Sequence changes in a minibinder against a Microbulbifer tail protein

The target was a tail protein from Microbulbifer.

Target sequence: MAGRKLQAIFSHLRSANLVADTKIESFMDDVKVEACSKDLGNGIRVSRVEYRAEIIIEEFIGDSAFVFALVTTWLMEHDSERHHDRVAEPTIEVTPVDKKSVDIEISIPFFESVDLVPDDNGPINYLGENWAVAVVPIDEPNQVAVGDNKDLPTDAPYPNAN

Starting binder sequence: SKILKPGEVFVSLIIRKGDEEKTFGFLVPQKEEITVEELMQIVLKKAKKRKFLKKGETYDLEFFFYQNDKLVGKKPIKNITVN

Computed backbone of the complex, before any changes:
């Protein structure tokens, strides 16, 4: 199932060590799936998924503006298409817990596509072909920093797997 | 009970009551191995905390567990009354 954008931003926020691991959690709400069929050249888009990502940070001590900046800079860098797709902006609710700490609830609408790529051993049979779901790289792009697959650099420690 | 490796588990929960159906997704990172049953209980607790499941009401539930973009478990529960 989709939720890759939620996974990525949640991991980003957790890496900032804002609160203990037990004090930050996430879920998706209002999940809608729309079937489609769009030729992508190297694959086919078979569905769009929209959902509202909810991220709850409890008993945060510090400047809430730092959390807002983490969210907005991530969205600008990693979900730049949201403005083109007219996806609503995040909403952020800050609730005092005591004199030192607040609860922060972040609500982010996301759109994600489910794309298929040709794969002779793929588990999906569609239109007389075998396909696999296109996968996100195991780590963020910064782990594959030596070049892109189009250039296939001879010195790269991670050659193109295609 | 099936044991899941450490890492991030995505849990899709379908909640059915009468003619209504809602789907929620929970991202549950795990530092250690966890059984599907233990993870289901964690998600149930989260759903109750967020009032997706209301005390005294009866639902049909269906859990789908995904790890590394693969379905690793499925748990239907019929006629569960919360608390």
């Amino acid at each position: 199932m989709a939720g890759r954008k939620l996974q990525a931003i949640f991991s980003h926020l957790r890496s900032a060590n804002l609160v203990a691991d037990t004090k930050i959690e996430s879920f998706m709400d209002d999940v809608k799936v729309e079937a489609c069929s769009k030729d992508l050249g190297n694959g086919i888009r078979v569905s769009r998924v929209e959902y509202r990502a909810e991220i709850i940070i409890e008993e945060f001590i510090g400047d809430s503006a730092f959390v807002f900046a983490l969210v907005t800079t991530w969205l600008m860098e990693h979900d730049s298409e949201r403005h083109h797709d007219r996806v609503a902006e995040p909403t952020i609710e800050v609730t005092p817990v005591d004199k030192k700490s607040v609860d922060i609830e972040i609500s982010i609408p996301f759109f994600e596509s489910v794309d298929l790529v040709p794969d002779d051993n793929g588990p999906i049979n569609y239109l007389g072909e075998n396909w696999a779901v296109a996968v996100v790289p195991i780590d963020e792009p910064n782990q594959v920093a030596v070049g892109d697959n189009k250039d296939l650099p001879t010195d790269a420690p991670y050659p193109n797997a295609n | 009970s099936k044991i899941l490796k450490p890492g991030e588990v995505f849990v899709s929960l379908i909640i059915r009551k009468g003619d209504e159906e809602k789907t929620f997704g929970f991202l549950v990172p795990q530092k250690e191995e966890i059984t599907v049953e233990e993870l289901m209980q964690i998600v149930l607790k989260k759903a109750k905390k967020r009032k997706f499941l209301k005390k005294g009401e009866t639902y049909d539930l269906e859990f789908f567990f995904y790890q590394n973009d693969k379905l690793v478990g499925k748990k239907p529960i019929k006629n569960i009354t919360v608390n």

All structures were computed models, and the effects on binding were estimated from them without experimental testing.

The first mutant, G25V/F52S, changed binder Gly25 in strand 2, which formed a backbone hydrogen bond with target Met28, and loop residue Phe52, which rested against target Phe27. It was predicted to bind more weakly, so the starting design remained the current lead. No reliable binding position emerged. Valine may have crowded the paired strands, or serine may have given up useful packing.

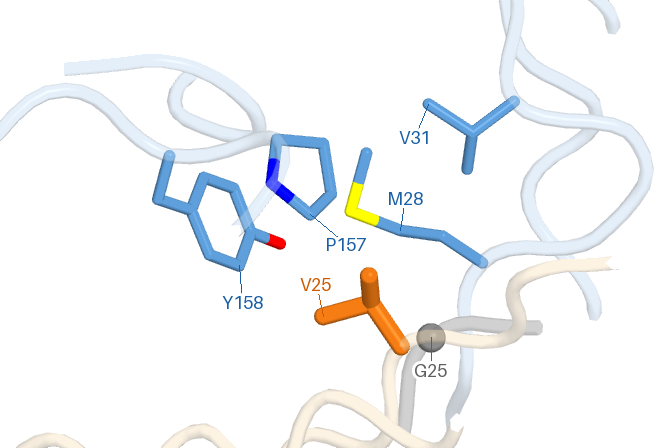
G25V near target Met28 and Val31, with the old residue in gray, the new in orange and the target's residues in blue. These views use one predicted model apiece and draw its polar contacts as dashes; the text goes by what most predictions agree on, which may be fewer bonds.

E8Y replaced binder Glu8 in strand 1, which only grazed target Gln7 and Phe10. The change was predicted to be deleterious and was dropped. The complex could not be modeled with confidence, leaving the loss unexplained.

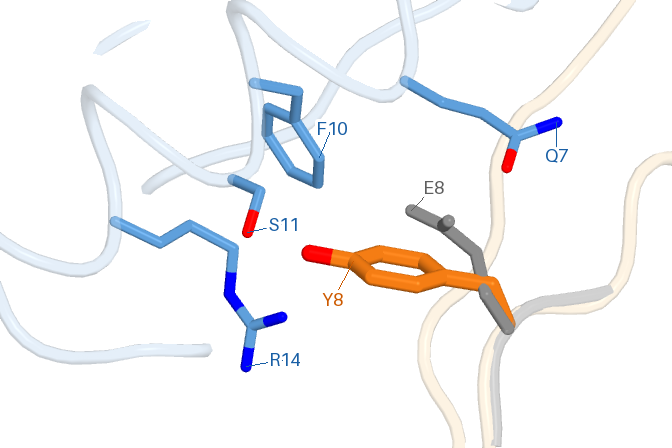
E8Y superimposed beside target Gln7, Phe10, Ser11 and Arg14.

In F10L/F24V, the binder residues replaced were Phe10 in strand 1, which packed against target Met1 and Met28, and Phe24 in strand 2, which touched target Asp29. This mutant was predicted to bind more tightly and became the current lead. Both smaller residues kept those contacts, while target Asp29 gained a salt bridge with binder Lys22 and packing from binder Phe52. Less bulk at one or both positions may have let neighboring residues settle closer.

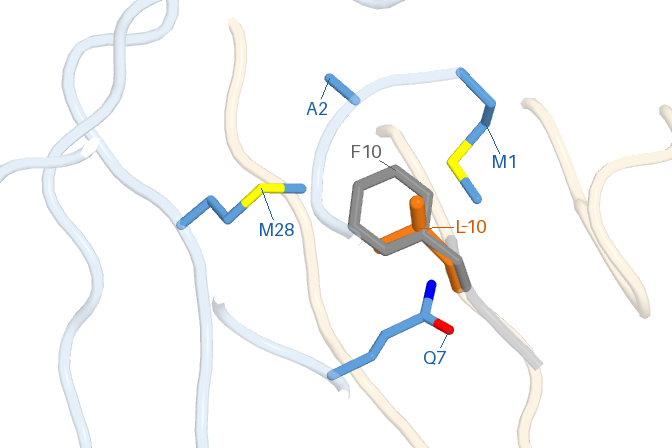
F10L superimposed beside target Met1 and Met28.

E8K/K49D reversed two binder charges, at Glu8, lightly touching target Gln7 and Phe10, and at Lys49 in helix 1, salt-bridged to target Glu58. The pair was expected to reduce affinity greatly and was discarded. Its placement was uncertain, but aspartate facing target Glu58 plausibly turned attraction into repulsion, and E8K may also have contributed.

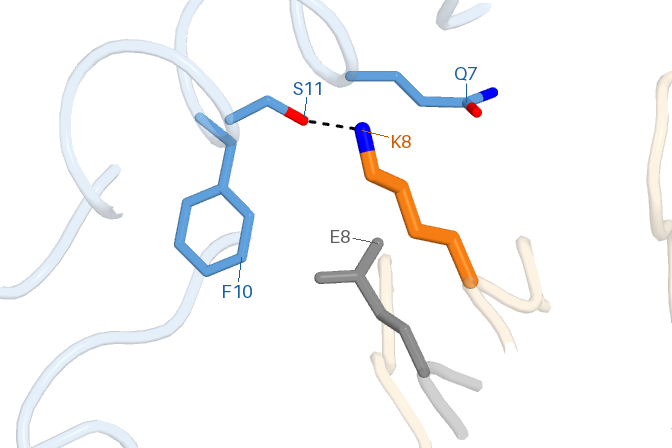
E8K beside target Gln7, Phe10 and Ser11.

K49H changed only the binder lysine that paired with target Glu58. It was predicted to weaken binding, and Lys49 stayed. Histidine, shorter and mostly uncharged, made no consistent target contact, which suggested that the salt bridge mattered.

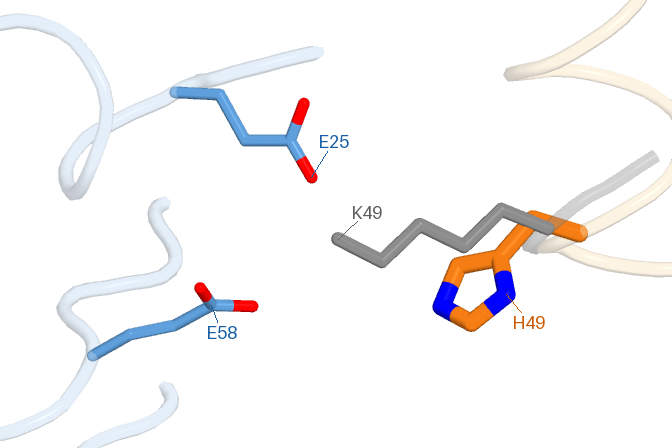
K49H beside target Glu25 and Glu58.

D69E lengthened binder Asp69, a loop residue lying against target Met1. The change was predicted to be neutral and was not kept. Glutamate preserved both the charge and the contact, apparently adding little with its extra carbon.

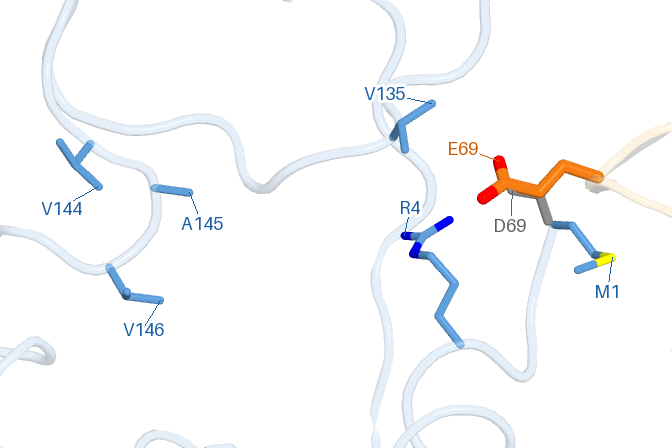
D69E near target Met1, Arg4 and Val135.

D69M/L71Q altered the same binder aspartate beside target Met1, along with Leu71 in strand 4, which had no stable target partner. Predicted binding was about the same, so the current lead stood. Binder Met69 still touched target Met1, and binder Gln71 merely brushed target Asp155. A negative charge at position 69 thus seemed dispensable.

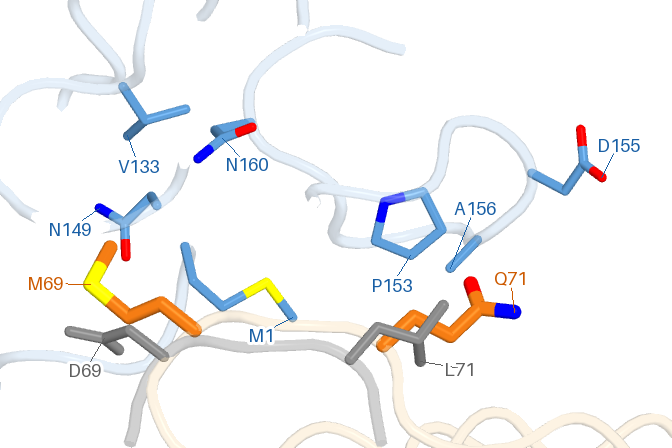
D69M/L71Q near target Met1 and Asp155.

R50Y replaced binder Arg50 in helix 1, which formed a salt bridge with target Glu25 and lay against target Phe27 and Ile56. Predicted to strengthen binding, it joined F10L/F24V in the current lead. Tyrosine kept the packing and hydrogen-bonded to target Glu25, and binder Lys22 gained a salt bridge with target Asp30. The ring probably suited the hydrophobic patch, while its hydroxyl still offered the neighboring acid a partner.

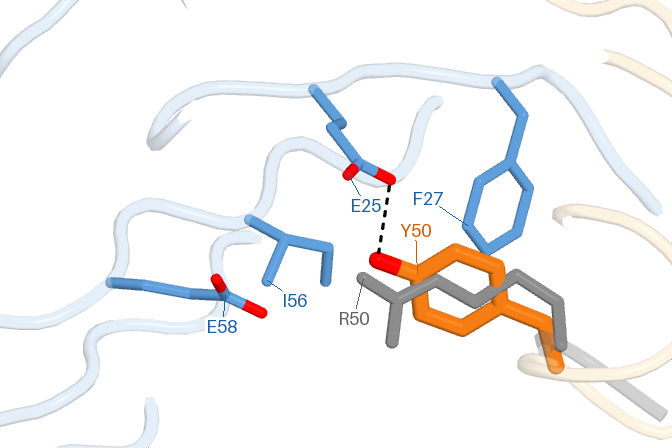
R50Y beside target Glu25, Phe27 and Ile56.

E8K/Y66F changed binder Glu8, in marginal contact with target Gln7 and Phe10, and Tyr66 in strand 3, which leaned on target Met1. The mutant was predicted to bind far worse and was set aside. Binder Lys8 hydrogen-bonded to target Ser11, and binder Phe66 touched target Met1 and Pro157, but binder Leu27 lost its packing with target Leu6. That loss, or a positive charge near target Arg14, may have outweighed the new contacts, although neither change was tested alone.

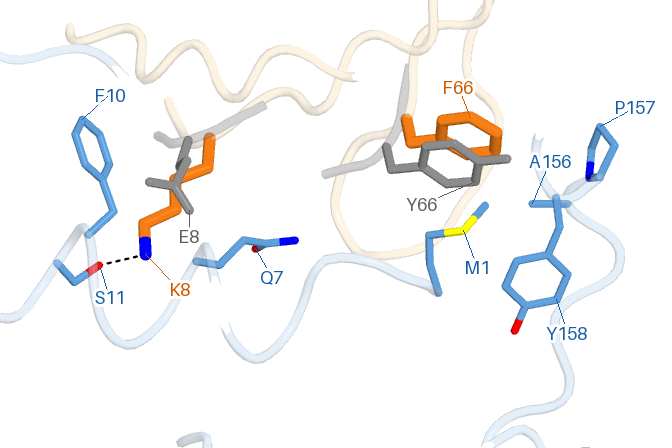
E8K/Y66F with target Met1, Ser11 and Pro157.

E8Y was then tried on the lead carrying F10L/F24V/R50Y, where binder Glu8 still scarcely reached target Gln7 and Phe10. This time it was predicted to be beneficial and was carried forward. The binder shifted, and Tyr8 lay along Gln7, Phe10 and Ser11 of the target helix and hydrogen-bonded to target Arg14. Because the same change had been unfavorable in the starting design, the intervening changes probably allowed a fit in which the ring could be useful.

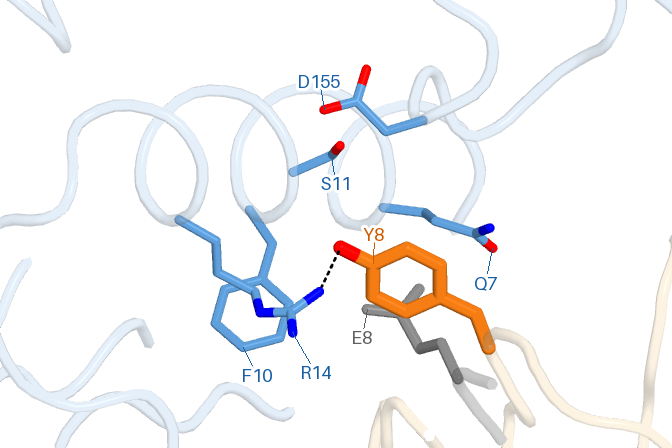
E8Y with target Gln7, Phe10, Ser11 and Arg14.

F26I/Y50D replaced two binder rings that touched target Phe27: Phe26 in strand 2, and Tyr50, which also contacted target Glu25 and Ile56. It was predicted to be strongly deleterious and was rejected. The model gave no dependable arrangement, but lost aromatic packing and a new acid near target Glu25 were both plausible causes.

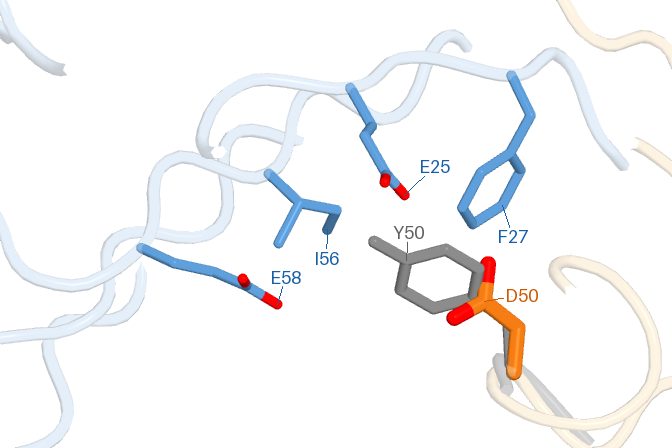
Y50D superimposed beside target Glu25, Phe27, Ile56 and Glu58.

K22H changed binder Lys22 in strand 2, which formed salt bridges with target Asp29 and Asp30. This single change was expected to reduce affinity sharply, so lysine was retained. The mutant could not be placed reliably. Histidine probably lacked the reach and steady charge needed at this acidic loop.

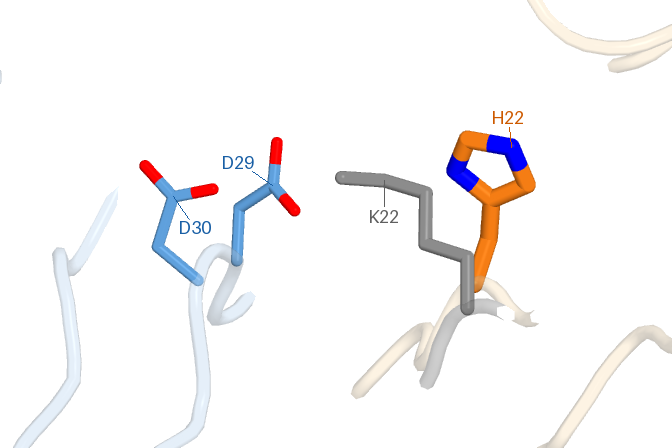
K22H superimposed beside target Asp29 and Asp30.

F26Y/L27Q altered neighbors in binder strand 2. Phe26 contacted target Phe27, while Leu27 packed against target Leu6, Gln7 and Phe10 and shared a backbone hydrogen bond with target Ser26. The mutant was predicted to bind much more weakly and was dropped. No trustworthy complex was obtained, though either added polar group may have been costly to bury against these largely hydrophobic partners.

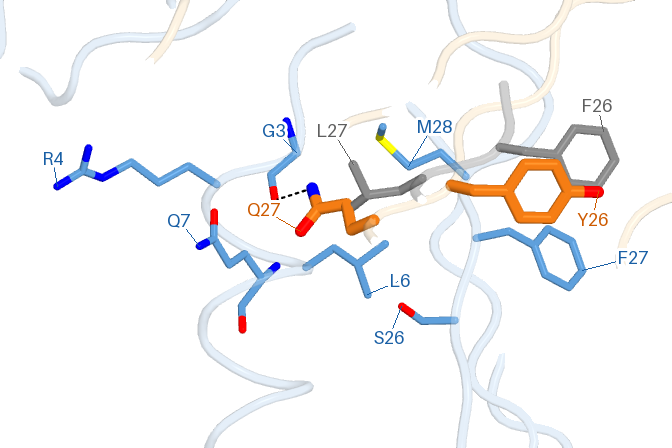
F26Y/L27Q near target Leu6, Gln7, Ser26 and Phe27.

D69E recurred on the current lead, with binder Asp69 still against target Met1. It was again predicted to be neutral and was not adopted. The binder moved, its Glu69 adding a backbone-mediated hydrogen bond with target Asn149 and its Leu71 reaching target Asp151. Extra contacts in a model did not necessarily mean better predicted binding.

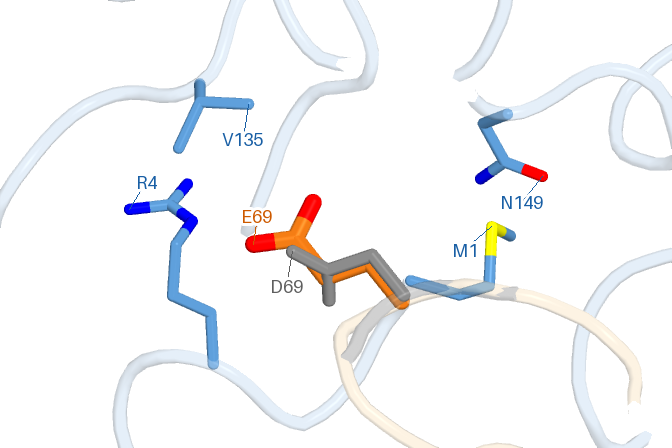
D69E superimposed near target Met1 and Asn149.

L27M/D69Q changed binder Leu27, seated against target Leu6, Gln7 and Phe10, and binder Asp69, next to target Met1. The pair was expected to enhance affinity and entered the current lead. Met27 kept the leucine's contacts, including the backbone bond with target Ser26, while Gln69 hydrogen-bonded to the backbone of target Val136. Binder Tyr8 also gained packing against target Arg14. Flexible methionine may have fitted the helix better, or the new hydrogen bond may have helped, but their contributions could not be separated.

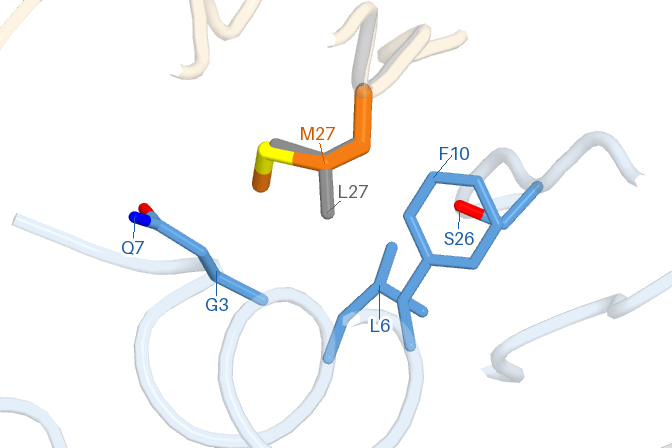
L27M superimposed beside target Leu6, Gln7, Phe10 and Ser26.

Y8L/V24Y replaced binder Tyr8, which spanned target Gln7, Phe10, Ser11 and Arg14, and binder Val24, by then resting on target Phe27. It was predicted to weaken binding greatly and was not kept. Leu8 reached only target Gln7 and Phe10, and Tyr24 met target Asp29. Binder Met27 picked up target Gly3, but binder Leu10 lost target Met1 and binder Phe52 lost target Asp29. Reduced coverage of the helix and renewed bulk at position 24 could each have been responsible.

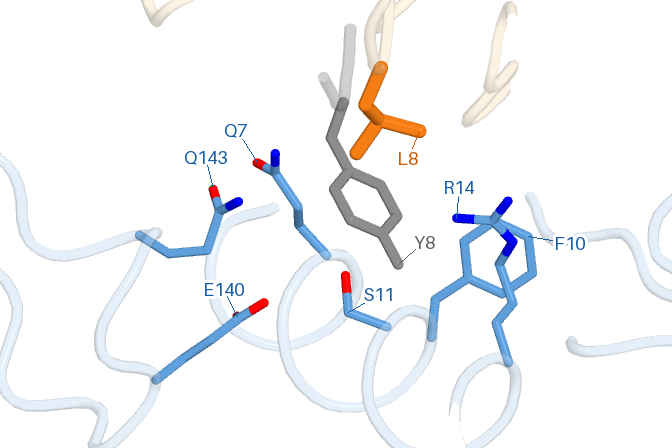
Y8L with target Gln7, Phe10, Ser11 and Arg14.

K31R changed a binder loop lysine salt-bridged to target Asp21. Affinity was expected to stay about the same, and Lys31 remained. Arginine preserved the bridge but sat close to the likewise positive target Arg14, which may have offset any benefit.

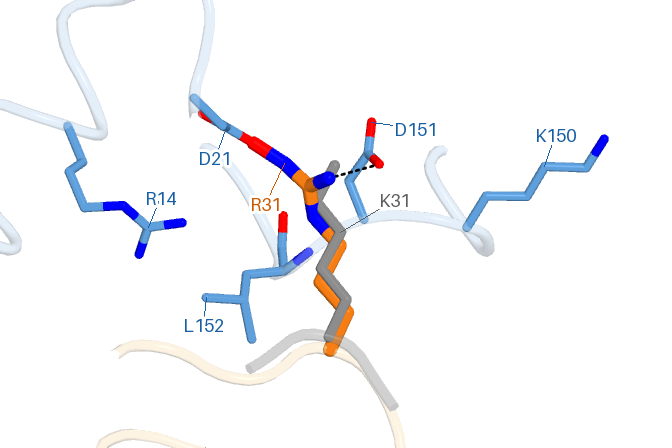
K31R near target Arg14 and Asp21.

Y8E/Y50F exchanged two binder tyrosines: Tyr8, lying along the target helix and hydrogen-bonded to its Arg14, and Tyr50, packed against target Phe27 and Ile56 and hydrogen-bonded to target Glu25. The mutant was predicted to bind far worse, leaving the current lead in place. Glu8 formed a salt bridge with target Arg14 but lost the helix packing, whereas Phe50 kept its packing without the hydrogen bond. Either loss may have mattered, and the new salt bridge apparently did not compensate.

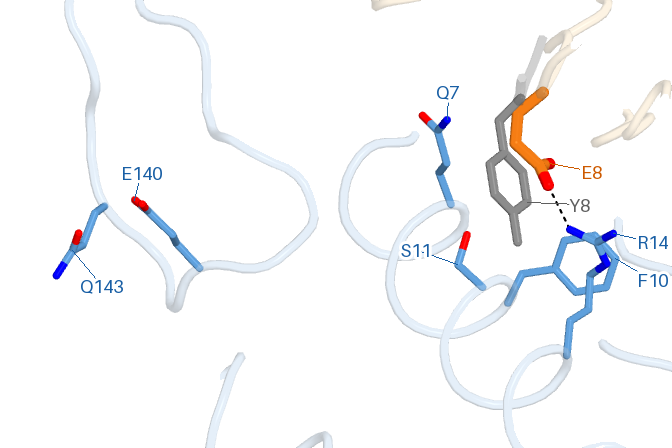
Y8E with target Gln7, Phe10, Ser11 and Arg14.

The best design overall carried E8Y/F10L/F24V/L27M/R50Y/D69Q. It was predicted to bind far better than the starting design, with a confidently modeled interface.

Final binder sequence: SKILKPGYVLVSLIIRKGDEEKTVGFMVPQKEEITVEELMQIVLKKAKKYKFLKKGETYDLEFFFYQNQKLVGKKPIKNITVN

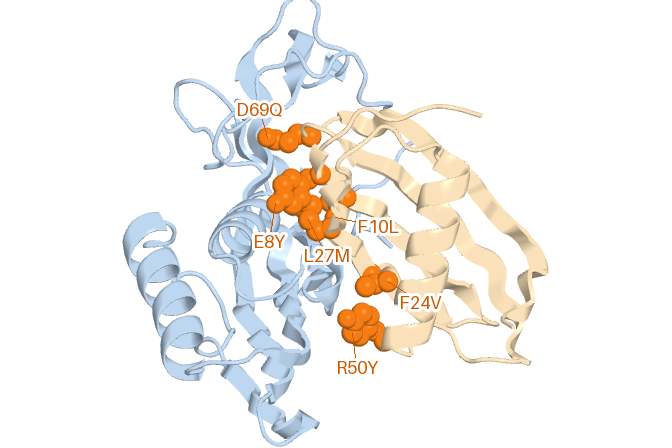
The final complex, with the target in pale blue, the binder in pale orange and side chains that differ from the start as orange spheres.

Taken together, the predictions favored a binder whose strand 2 paired with target Ser26 and Met28 through the backbone at positions 27 and 25, with glycine retained at 25. Hydrophobic side chains surrounded this pairing: binder Met27 against the target helix, Leu10 against target Met1 and Met28, and Val24, Phe26 and Phe52 around target Phe27. The smaller residues at 10 and 24 were favored as a pair. Tyrosine, able both to pack and to hydrogen-bond, suited position 50 and, once other changes were present, position 8.

The predictions also favored long, positive side chains facing the target's acids, especially binder Lys22 at target Asp29 and Asp30 and binder Lys49 at target Glu25 and Glu58. Binder position 31 accepted lysine or arginine, and position 69 tolerated several residues. Histidine at 22 or 49 was disfavored. On the less certain evidence of double mutants, so were acids at 49 or 50, lysine at 8, a bulky ring at 24, and polar replacements at 26, 27 or 52.